Antibody Fv design against holo-[acyl-carrier-protein] synthase

The target is holo-[acyl-carrier-protein] synthase from Gammaproteobacteria, the enzyme that attaches the phosphopantetheine arm to acyl carrier protein.

Target sequence: MIVSIGTDICSLSRIESAWRRFGDRFVERVLSAGERRAFYELAVANRAAYLCKRFAAKEALGKALGTGIGAGISWQHMEVRRRRGEAPEVVLSGEAKVRADAMGVERIHLSLSDEKDFALAFAVFESR

The binder is an antibody Fv with a heavy chain (HC) and a light chain (LC), each numbered sequentially rather than by an antibody scheme. Residues without a chain label belong to the target.

Starting design: VH: EVQLQQSGPELVKPGASVKMSCKASGYTFTTYPMHWNKQSHGKSLEWIGYINPVFGSTGYNHKFKGKATLTVDKSSSTAYMDVRTLTSEDSAVYYCGREGSEDSRYWGQGTTLTVSS VL: DVLMTQTPLSLPVSLGDQASISCRSSQTLDLSPLFNDLEWYLQKPGQSPKLLIYKISNRASGVPDRFSGSGSGTDFTLKISRVEAEDLGVYYCFQNTDDPLTFGGGTKLEIK

In silico complex, binder last:
């Protein structure tokens, strides 16, 4: 059963501006440790798109939790893992996991899409 | 570990220019922007601007546009600030500072500039 | 430019007293953007400023719990519950919400 959904669209230019302004402080806030390892393995030209997709994904997850990010829900409570050729996998921790468990969430589906100028994320929380 | 070592004191005449340095160590220089701040004797701090070493992108306080120029040398992990057309109002201690994660801020020891005829 | 007005300019205290420092911004500070910030610094004589508080109320690593920050909108407060000798110096508030980034005028905490 679908318990909740969330979606977000993120401008690549907004992400590039934040990255130019704040450097790796922005990367460290948005990306988990595992995501940062993957990020630094990318060619530099592909890093902005990666950030944009992860930003959109985590905003969508925050919306699906019903809270947005903030008020105890952190960017670091969310990790998006992806193997080549497979759908993205979401791992929640901390307060984000506590809230998802309280909602009866058993499975999280995430779809990502991007174009030259933006990225879109769509999250579905599913119960039994 | 993270250290910002600034160049020594400068005594200069009005109308001249000065270029001061901030050498970074203990981290990958290109990962964080460098900020510069001015503190006149007995006064508060004024933000001058920042430079991001990766992109060379800068942002300046409008009060310092045309007065201060920020540059970096990636090969020596050194940030520079050039202050031109000096007047006595430019006499101050100048700090470089690195932004970090949420609660980390690193400041150099300051460079004292004295502009005197 | 966002003007940050600190009061008082000088705050004489006895050791063990509670101290309270006010910072008022000339416009409402929007802290909802990811890195917009309201910070407090302590500068001891002959030293560079050191971060005490970020995001209005979060203590930086190593900062004693006798320091607390609060506020919203245009009014922000730093409190020291029991002043110790090592707390003496000049306190600055700092906004990172609008360019140019700006500091308050400073509050000197000193012994009566």
């Amino acid at each position: 059963m679908i318990v909740s959904i969330g979606t977000d669209i993120c401008s690549l230019s907004r992400i590039e501006s934040a990255w130019r302004r704040f450097g790796d402080r922005f990367v460290e806030r948005v990306l988990s440790a595992g995501e940062r390892r993957a990020f630094y393995e990318l060619a530099v030209a592909n890093r902005a798109a990666y950030l944009c997709k992860r930003f959109a994904a985590k905003e969508a997850l925050g919306k699906a939790l019903g809270t947005g990010i903030g008020a105890g829900i952190s960017w670091q409570h969310m990790e998006v893992r992806r193997r080549r050729g497979e759908a993205p996998e979401v791992v929640l921790s901390g307060e984000a996991k506590v809230r998802a468990d309280a909602m009866g969430v058993e499975r999280i589906h995430l779809s990502l899409s991007d174009e030259k100028d933006f990225a879109l994320a769509f999250a579905v929380f599913e119960s039994r | 570990e993270v250290q910002l070592q600034q160049s020594g004191p400068e005594l200069v005449k009005p109308g001249a220019s000065v270029k001061m340095s901030c050498k970074a160590s203990g981290y990958t220089f290109t990962t964080y922007p460098m900020h510069w701040n001015k503190q006149s004797h007995g006064k508060s701090l004024e933000w001058i601007g920042y430079i991001n070493p990766v992109f060379g992108s800068t942002g300046y306080n409008h009060k310092f546009k045309g007065k201060a120029t920020l540059t970096v040398d990636k090969s020596s992990s050194t940030a520079y600030m050039d202050v031109r057309t000096l007047t006595s109002e430019d006499s101050a201690v100048y700090y470089c500072g690195r932004e970090g994660s949420e609660d980390s801020r690193y400041w150099g020891q300051g460079t004292t500039l004295t502009v005197s005829s | 430019d966002v003007l940050m007005t600190q009061t008082p300019l000088s705050l004489p205290v006895s050791l063990g007293d509670q101290a309270s420092i006010s910072c008022r911004s000339s416009q409402t500070l929007d802290l909802s953007p990811l890195f917009n910030d309201l910070e407090w610094y302590l500068q001891k004589p002959g030293q560079s400023p050191k971060l005490l508080i970020y995001k209005i109320s979060n203590r930086a690593s190593g900062v004693p719990d006798r320091f607390s920050g609060s506020g919203s909108g245009t009014d922000f407060t730093l409190k020291i519950s029991r002043v110790e000798a090592e707390d003496l110096g000049v306190y600055y508030c700092f906004q990172n919400t609008d360019d140019p980034l700006t500091f308050g005028g400073g509050t000197k905490l000193e012994i009566k």

The site is mainly helical, running from Trp19 to Arg29 through a loop at Gly23, with Trp75 alongside. It mixes aromatic side chains, several arginines and the acidic Asp24 and Glu28. All structures and outcomes here come from computation, and no affinity has been measured. Each round is compared with the reference, the best design up to that point.

Round 1. LC D99E is predicted to be neutral. LC Asp99, in CDR-L3, only grazes Arg21, and the longer glutamate does no more. A hydrogen bond appears between LC Asn96 and Arg21 without a net benefit, so the starting design remains the reference.

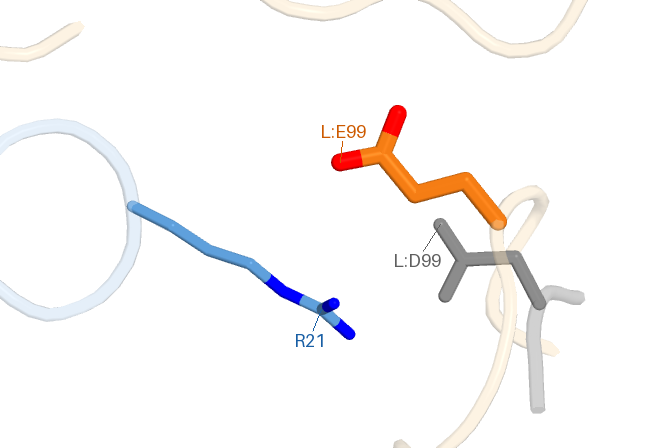
LC D99E beside Arg21, with the old side chain in gray, the new one in orange and target residues in blue. Each close-up shows one of several predicted models, with close polar atoms joined by dashes; the description keeps to bonds found in a majority of the models.

Round 2. HC T31R is expected to enhance affinity. In CDR-H1, HC Thr31 lies against Asp24 and forms a backbone-to-backbone hydrogen bond with it. Arginine keeps both interactions and also reaches Tyr40, while HC Tyr32 loses its packing on Arg25. The added reach and a positive charge near Asp24 plausibly account for the gain. The mutation enters the reference.

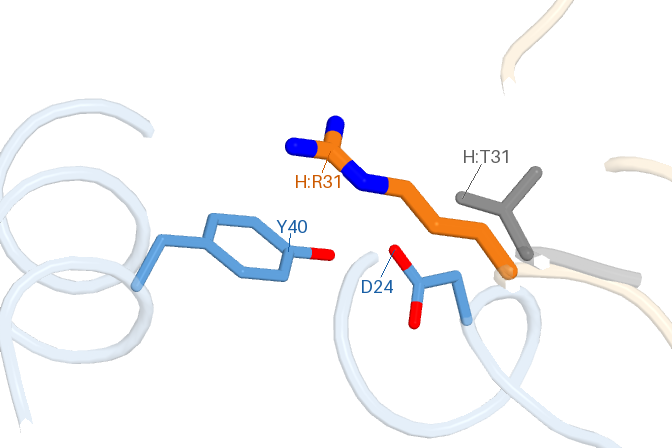
HC T31R with Asp24 and Tyr40.

Round 3. HC F55H comes out behind in the prediction. HC Phe55, in CDR-H2, rests on Trp19 and Arg20, whereas histidine retains only Arg20. The hydrogen bond from HC Asn52 to the Trp19 backbone also disappears. A smaller, more polar ring seems to cover the tryptophan poorly, and the phenylalanine stays.

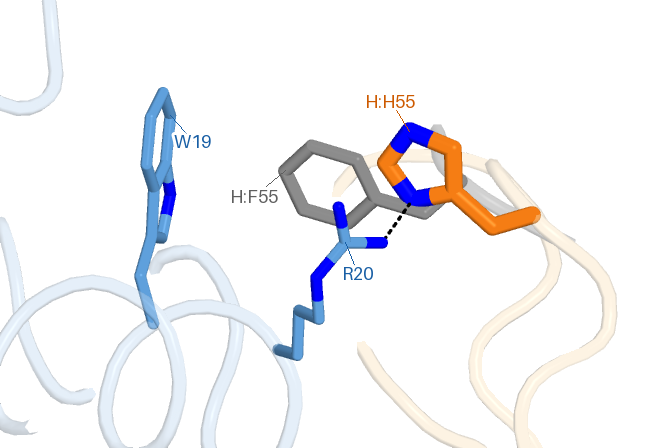
HC F55H with Trp19 and Arg20.

Round 4. Together, HC R105S and LC L34I are expected to hurt. Serine removes a positive charge near Arg25 from CDR-H3 but makes no stable contact of its own. In CDR-L1, LC Leu34 packs against Phe26 and Arg29; isoleucine packs against Phe26 and Trp75 and hydrogen-bonds to Arg29 through the backbone. These contacts do not readily explain the decline, and neither mutation can be blamed individually. Both are dropped.

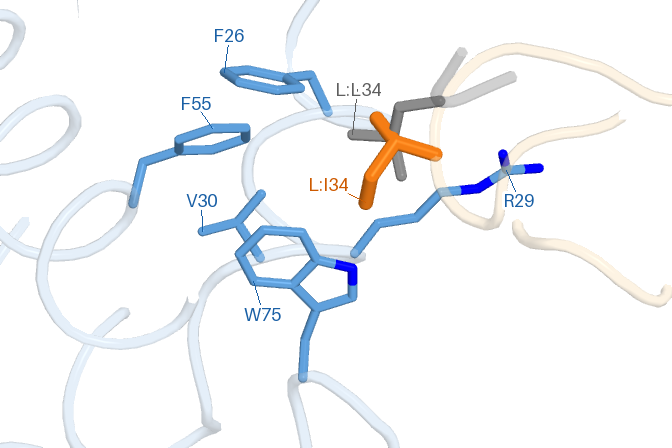
LC L34I with Phe26, Arg29, Val30, Phe55 and Trp75 of the target.

Round 5. HC R31E is predicted to be strongly deleterious. The reference arginine contacts Asp24 and Tyr40, but with glutamate the complex cannot be modelled with confidence. Repulsion from Asp24 is a reasonable inference, consistent with arginine outperforming threonine here. HC Arg31 is retained.

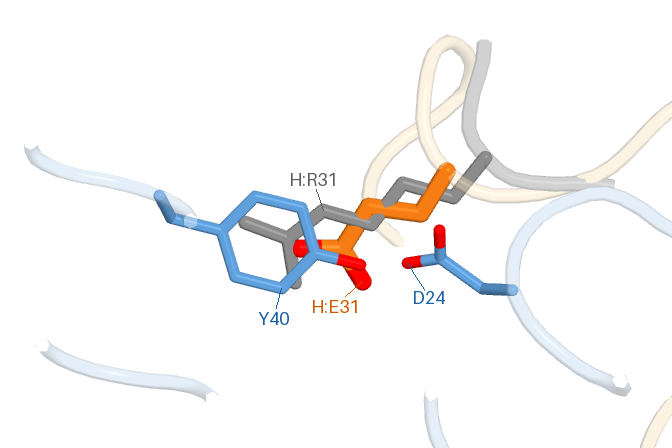
HC R31E with Asp24 and Tyr40.

Round 6. LC L34D leaves the prediction essentially unchanged. Aspartate gives up the leucine's packing on Phe26, stays against Arg29 and forms a salt bridge with it. Meanwhile, HC Glu102 loses its own bridge to Arg29. The binder appears to exchange one acidic partner for another, and the reference stands.

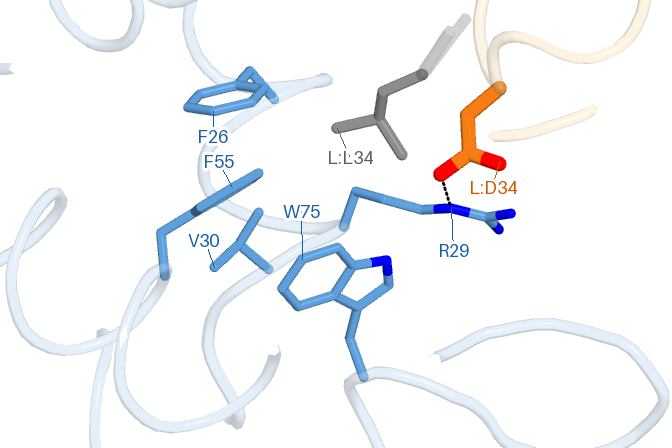
LC L34D with Phe26, Arg29, Val30, Phe55 and Trp75 of the target.

Round 7. LC L34F is superior by the score. Where leucine touches Phe26 and Arg29, phenylalanine spreads across Arg14, Ala18, Phe26 and the target's Phe55, with a backbone hydrogen bond to Arg29. HC Glu99 also gains packing against Phe22. A broad ring probably fills this partly aromatic surface better than the smaller side chains do. This design becomes the reference.

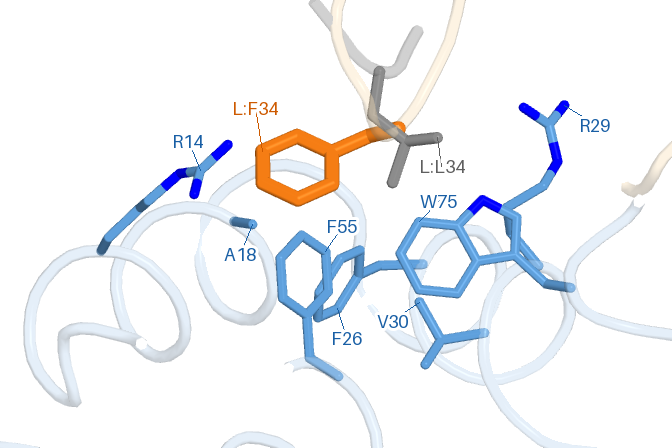
LC L34F with Arg14, Ala18, Phe26, Arg29, Val30, Phe55 and Trp75 of the target.

Round 8. LC P33F is expected to reduce affinity. LC Pro33 only brushes Arg14 and Trp75, and its replacement finds no consistent contact. The neighboring LC Phe34 trades Arg14 and Ala18 for Arg29 and Val30, while HC Gly100 gains a backbone hydrogen bond to Arg25. Proline may help shape CDR-L1, although the contacts leave the cause uncertain. It stays in place.

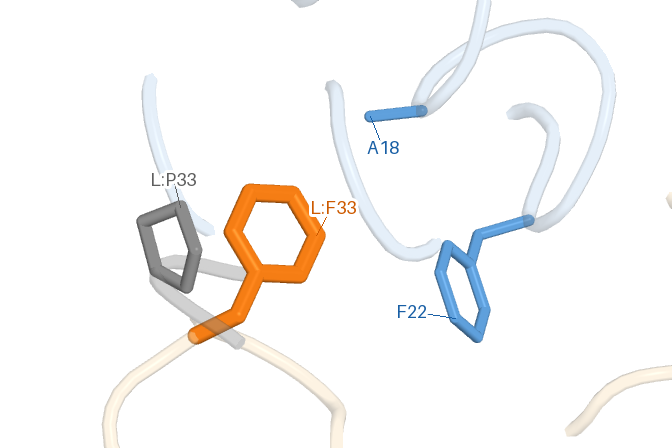
LC P33F with Ala18 and Phe22, the old binder laid onto the new pose.

Round 9. The pair HC Y32E and HC N52A falls far behind in the prediction. In the reference, HC Tyr32 packs against Asp24 and Glu28 and hydrogen-bonds to Glu28. HC Asn52 hydrogen-bonds to the backbone of Trp19 and Arg20 and rests against Arg20. The mutant yields no reliable binding arrangement. An acid among acids and the loss of a hydrogen-bonding amide could each contribute, and neither mutation is kept.

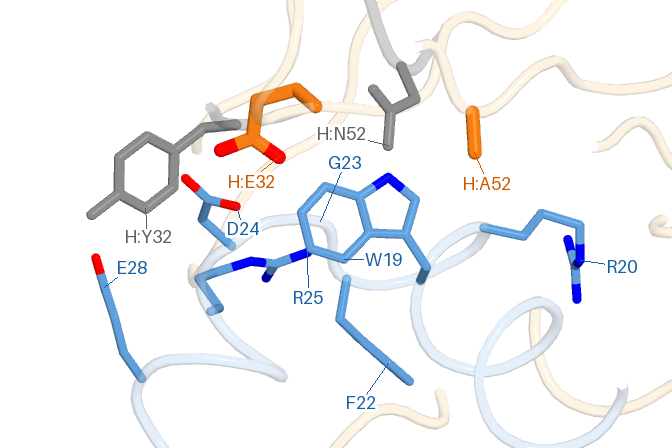
HC Y32E and HC N52A with Trp19, Arg20, Phe22, Gly23, Asp24, Arg25 and Glu28.

Round 10. HC P33V makes no appreciable difference to predicted affinity. The CDR-H1 proline sits on Phe22 and Gly23, while valine touches only Phe22. HC Ser101 gains a hydrogen bond to Glu28, but the reference's salt bridges from HC Arg31 to Asp24 and from HC Glu99 to Arg21 are lost, as is HC Glu99's packing on Phe22. The contacts alone would suggest a poorer result. The reference keeps its proline.

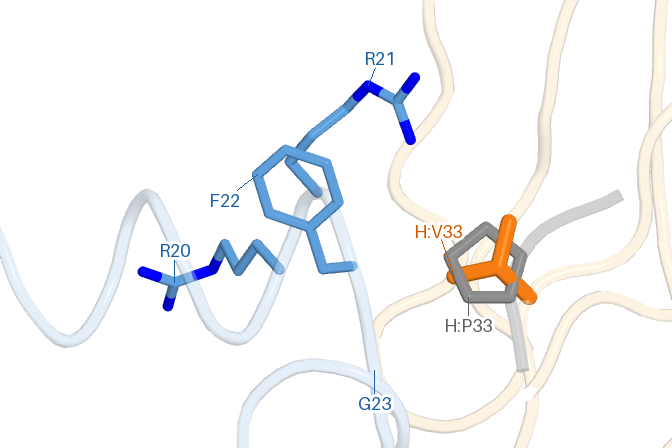
HC P33V with Arg20, Arg21, Phe22 and Gly23.

Round 11. Combining HC N52Q with LC F34Q is expected to hurt severely. No dependable model of the complex emerges. Glutamine preserves the amide of HC Asn52, but its extra length may misalign it with the Trp19 and Arg20 backbone. On the LC, it removes the ring that covers Phe26 and nearby residues. The two effects cannot be separated, and both mutations are discarded.

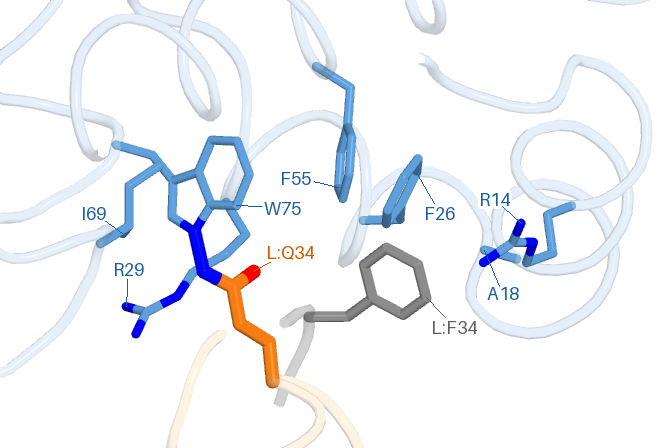
LC F34Q with Arg14, Ala18, Phe26, Arg29, Phe55, Ile69 and Trp75 of the target.

Round 12. HC Y50W with HC G100D is markedly inferior by the score. In CDR-H2, tryptophan extends the tyrosine's packing on Arg21 to include Arg20. In CDR-H3, aspartate replaces a glycine that lightly touches Arg25 and brings negative charge close to Glu28. HC Glu99 loses its Arg21 salt bridge and Phe22 packing, and LC Phe34 leaves Arg14. Repulsion or crowding may be responsible, though neither mutation is tested alone. The reference is unchanged.

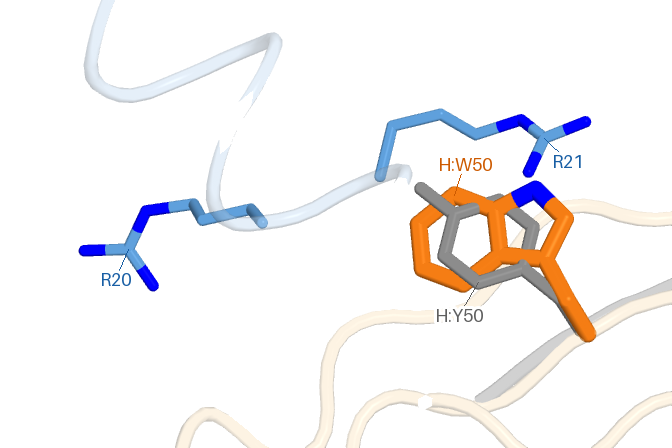
HC Y50W with Arg20 and Arg21.

Round 13. HC Y50I with HC G100K is predicted to be highly deleterious. Isoleucine still packs against Arg21, while lysine lies on Phe22 with its charge near Arg21. The binder shifts: HC Pro33 and HC Glu99 gain packing on Arg21, and LC Phe34 on Arg29, but HC Arg31 loses its hydrogen bond, packing and salt bridge with Asp24. With round 12, this suggests that HC position 100 accommodates neither charge well, although both tests also replace HC Tyr50. Neither mutation carries forward.

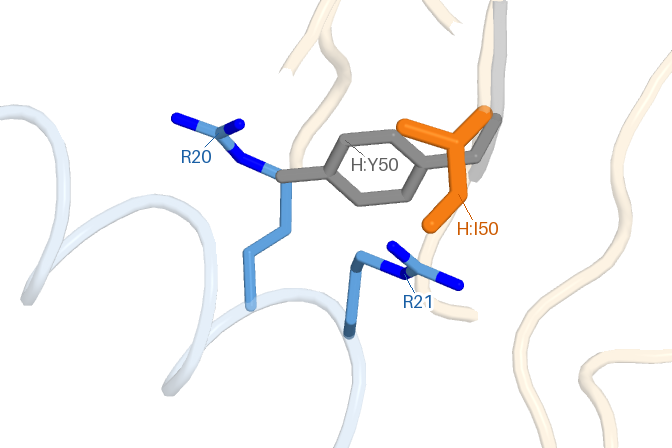
HC Y50I with Arg20 and Arg21, the old binder laid onto the new pose.

Round 14. HC V54L together with LC D99L is expected to help. HC Val54, in CDR-H2, has no persistent contact, whereas the longer leucine reaches Trp19. LC Leu99 gives up the salt bridge that aspartate makes with Arg21 in the current reference and only skims that residue. LC Asn96 gains a hydrogen bond to Arg21, and HC Gly100 a backbone hydrogen bond to Arg25. LC Phe34 gains Arg29 and leaves Arg14, Ala18 and the target's Phe55. Better coverage of Trp19 is a plausible contributor, but the credit belongs to the pair, and both are kept.

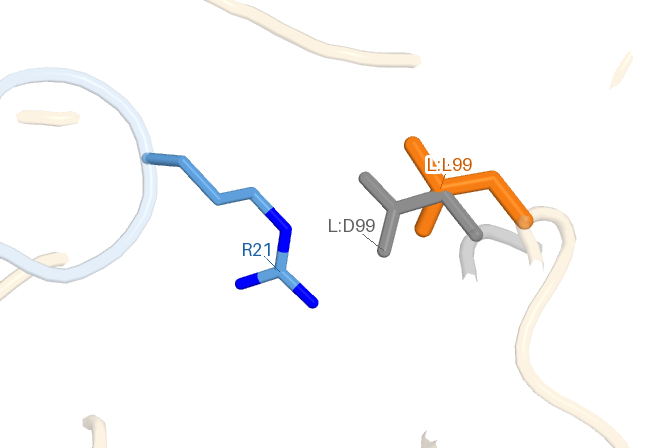
LC D99L with Arg21.

The best design overall carries HC T31R, HC V54L, LC L34F and LC D99L. It comes out far ahead of the start in the prediction, with moderate confidence in the modelled interface.

Final design: VH: EVQLQQSGPELVKPGASVKMSCKASGYTFTRYPMHWNKQSHGKSLEWIGYINPLFGSTGYNHKFKGKATLTVDKSSSTAYMDVRTLTSEDSAVYYCGREGSEDSRYWGQGTTLTVSS VL: DVLMTQTPLSLPVSLGDQASISCRSSQTLDLSPFFNDLEWYLQKPGQSPKLLIYKISNRASGVPDRFSGSGSGTDFTLKISRVEAEDLGVYYCFQNTDLPLTFGGGTKLEIK

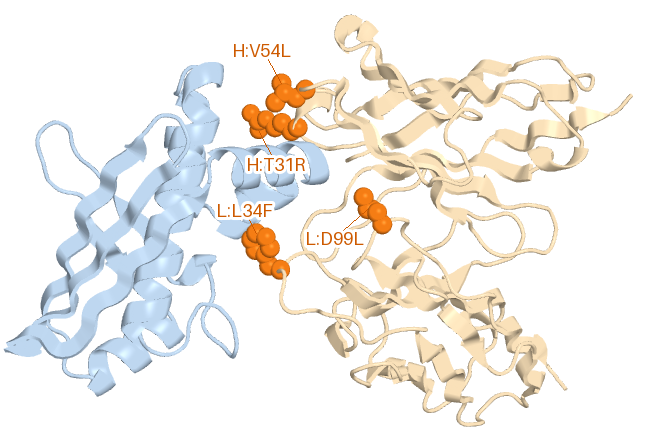
The final complex, with the target in pale blue, the binder in pale orange and side chains that differ from the start as orange spheres.

The predictions favor nonpolar coverage of the target's aromatic residues. LC Phe34 finishes against Phe26, Arg29, Val30 and Trp75, beside LC Phe35 on Phe22, Arg25, Phe26 and Arg29. Trp19 is covered by HC Phe55 and HC Leu54, the latter supported only as part of a pair.

Among polar contacts, the predictions favor a long, positive side chain at HC position 31, facing Asp24 and Tyr40. The best design also retains HC Tyr32 at Glu28, HC Asn52 on the Trp19 and Arg20 backbone, HC Tyr50 against Arg21 and HC Gly100 at Arg25, although these are only ever replaced in double mutants. HC Glu99, never varied, bridges Arg21 and Arg25.

The predictions disfavor glutamate at HC position 31, histidine at HC position 55 and phenylalanine in place of LC Pro33, and they give reason for caution with an acid at HC position 32 or either charge at HC position 100. Although the site is rich in arginine, adding or lengthening an acid at LC position 34 or 99 brings no predicted gain.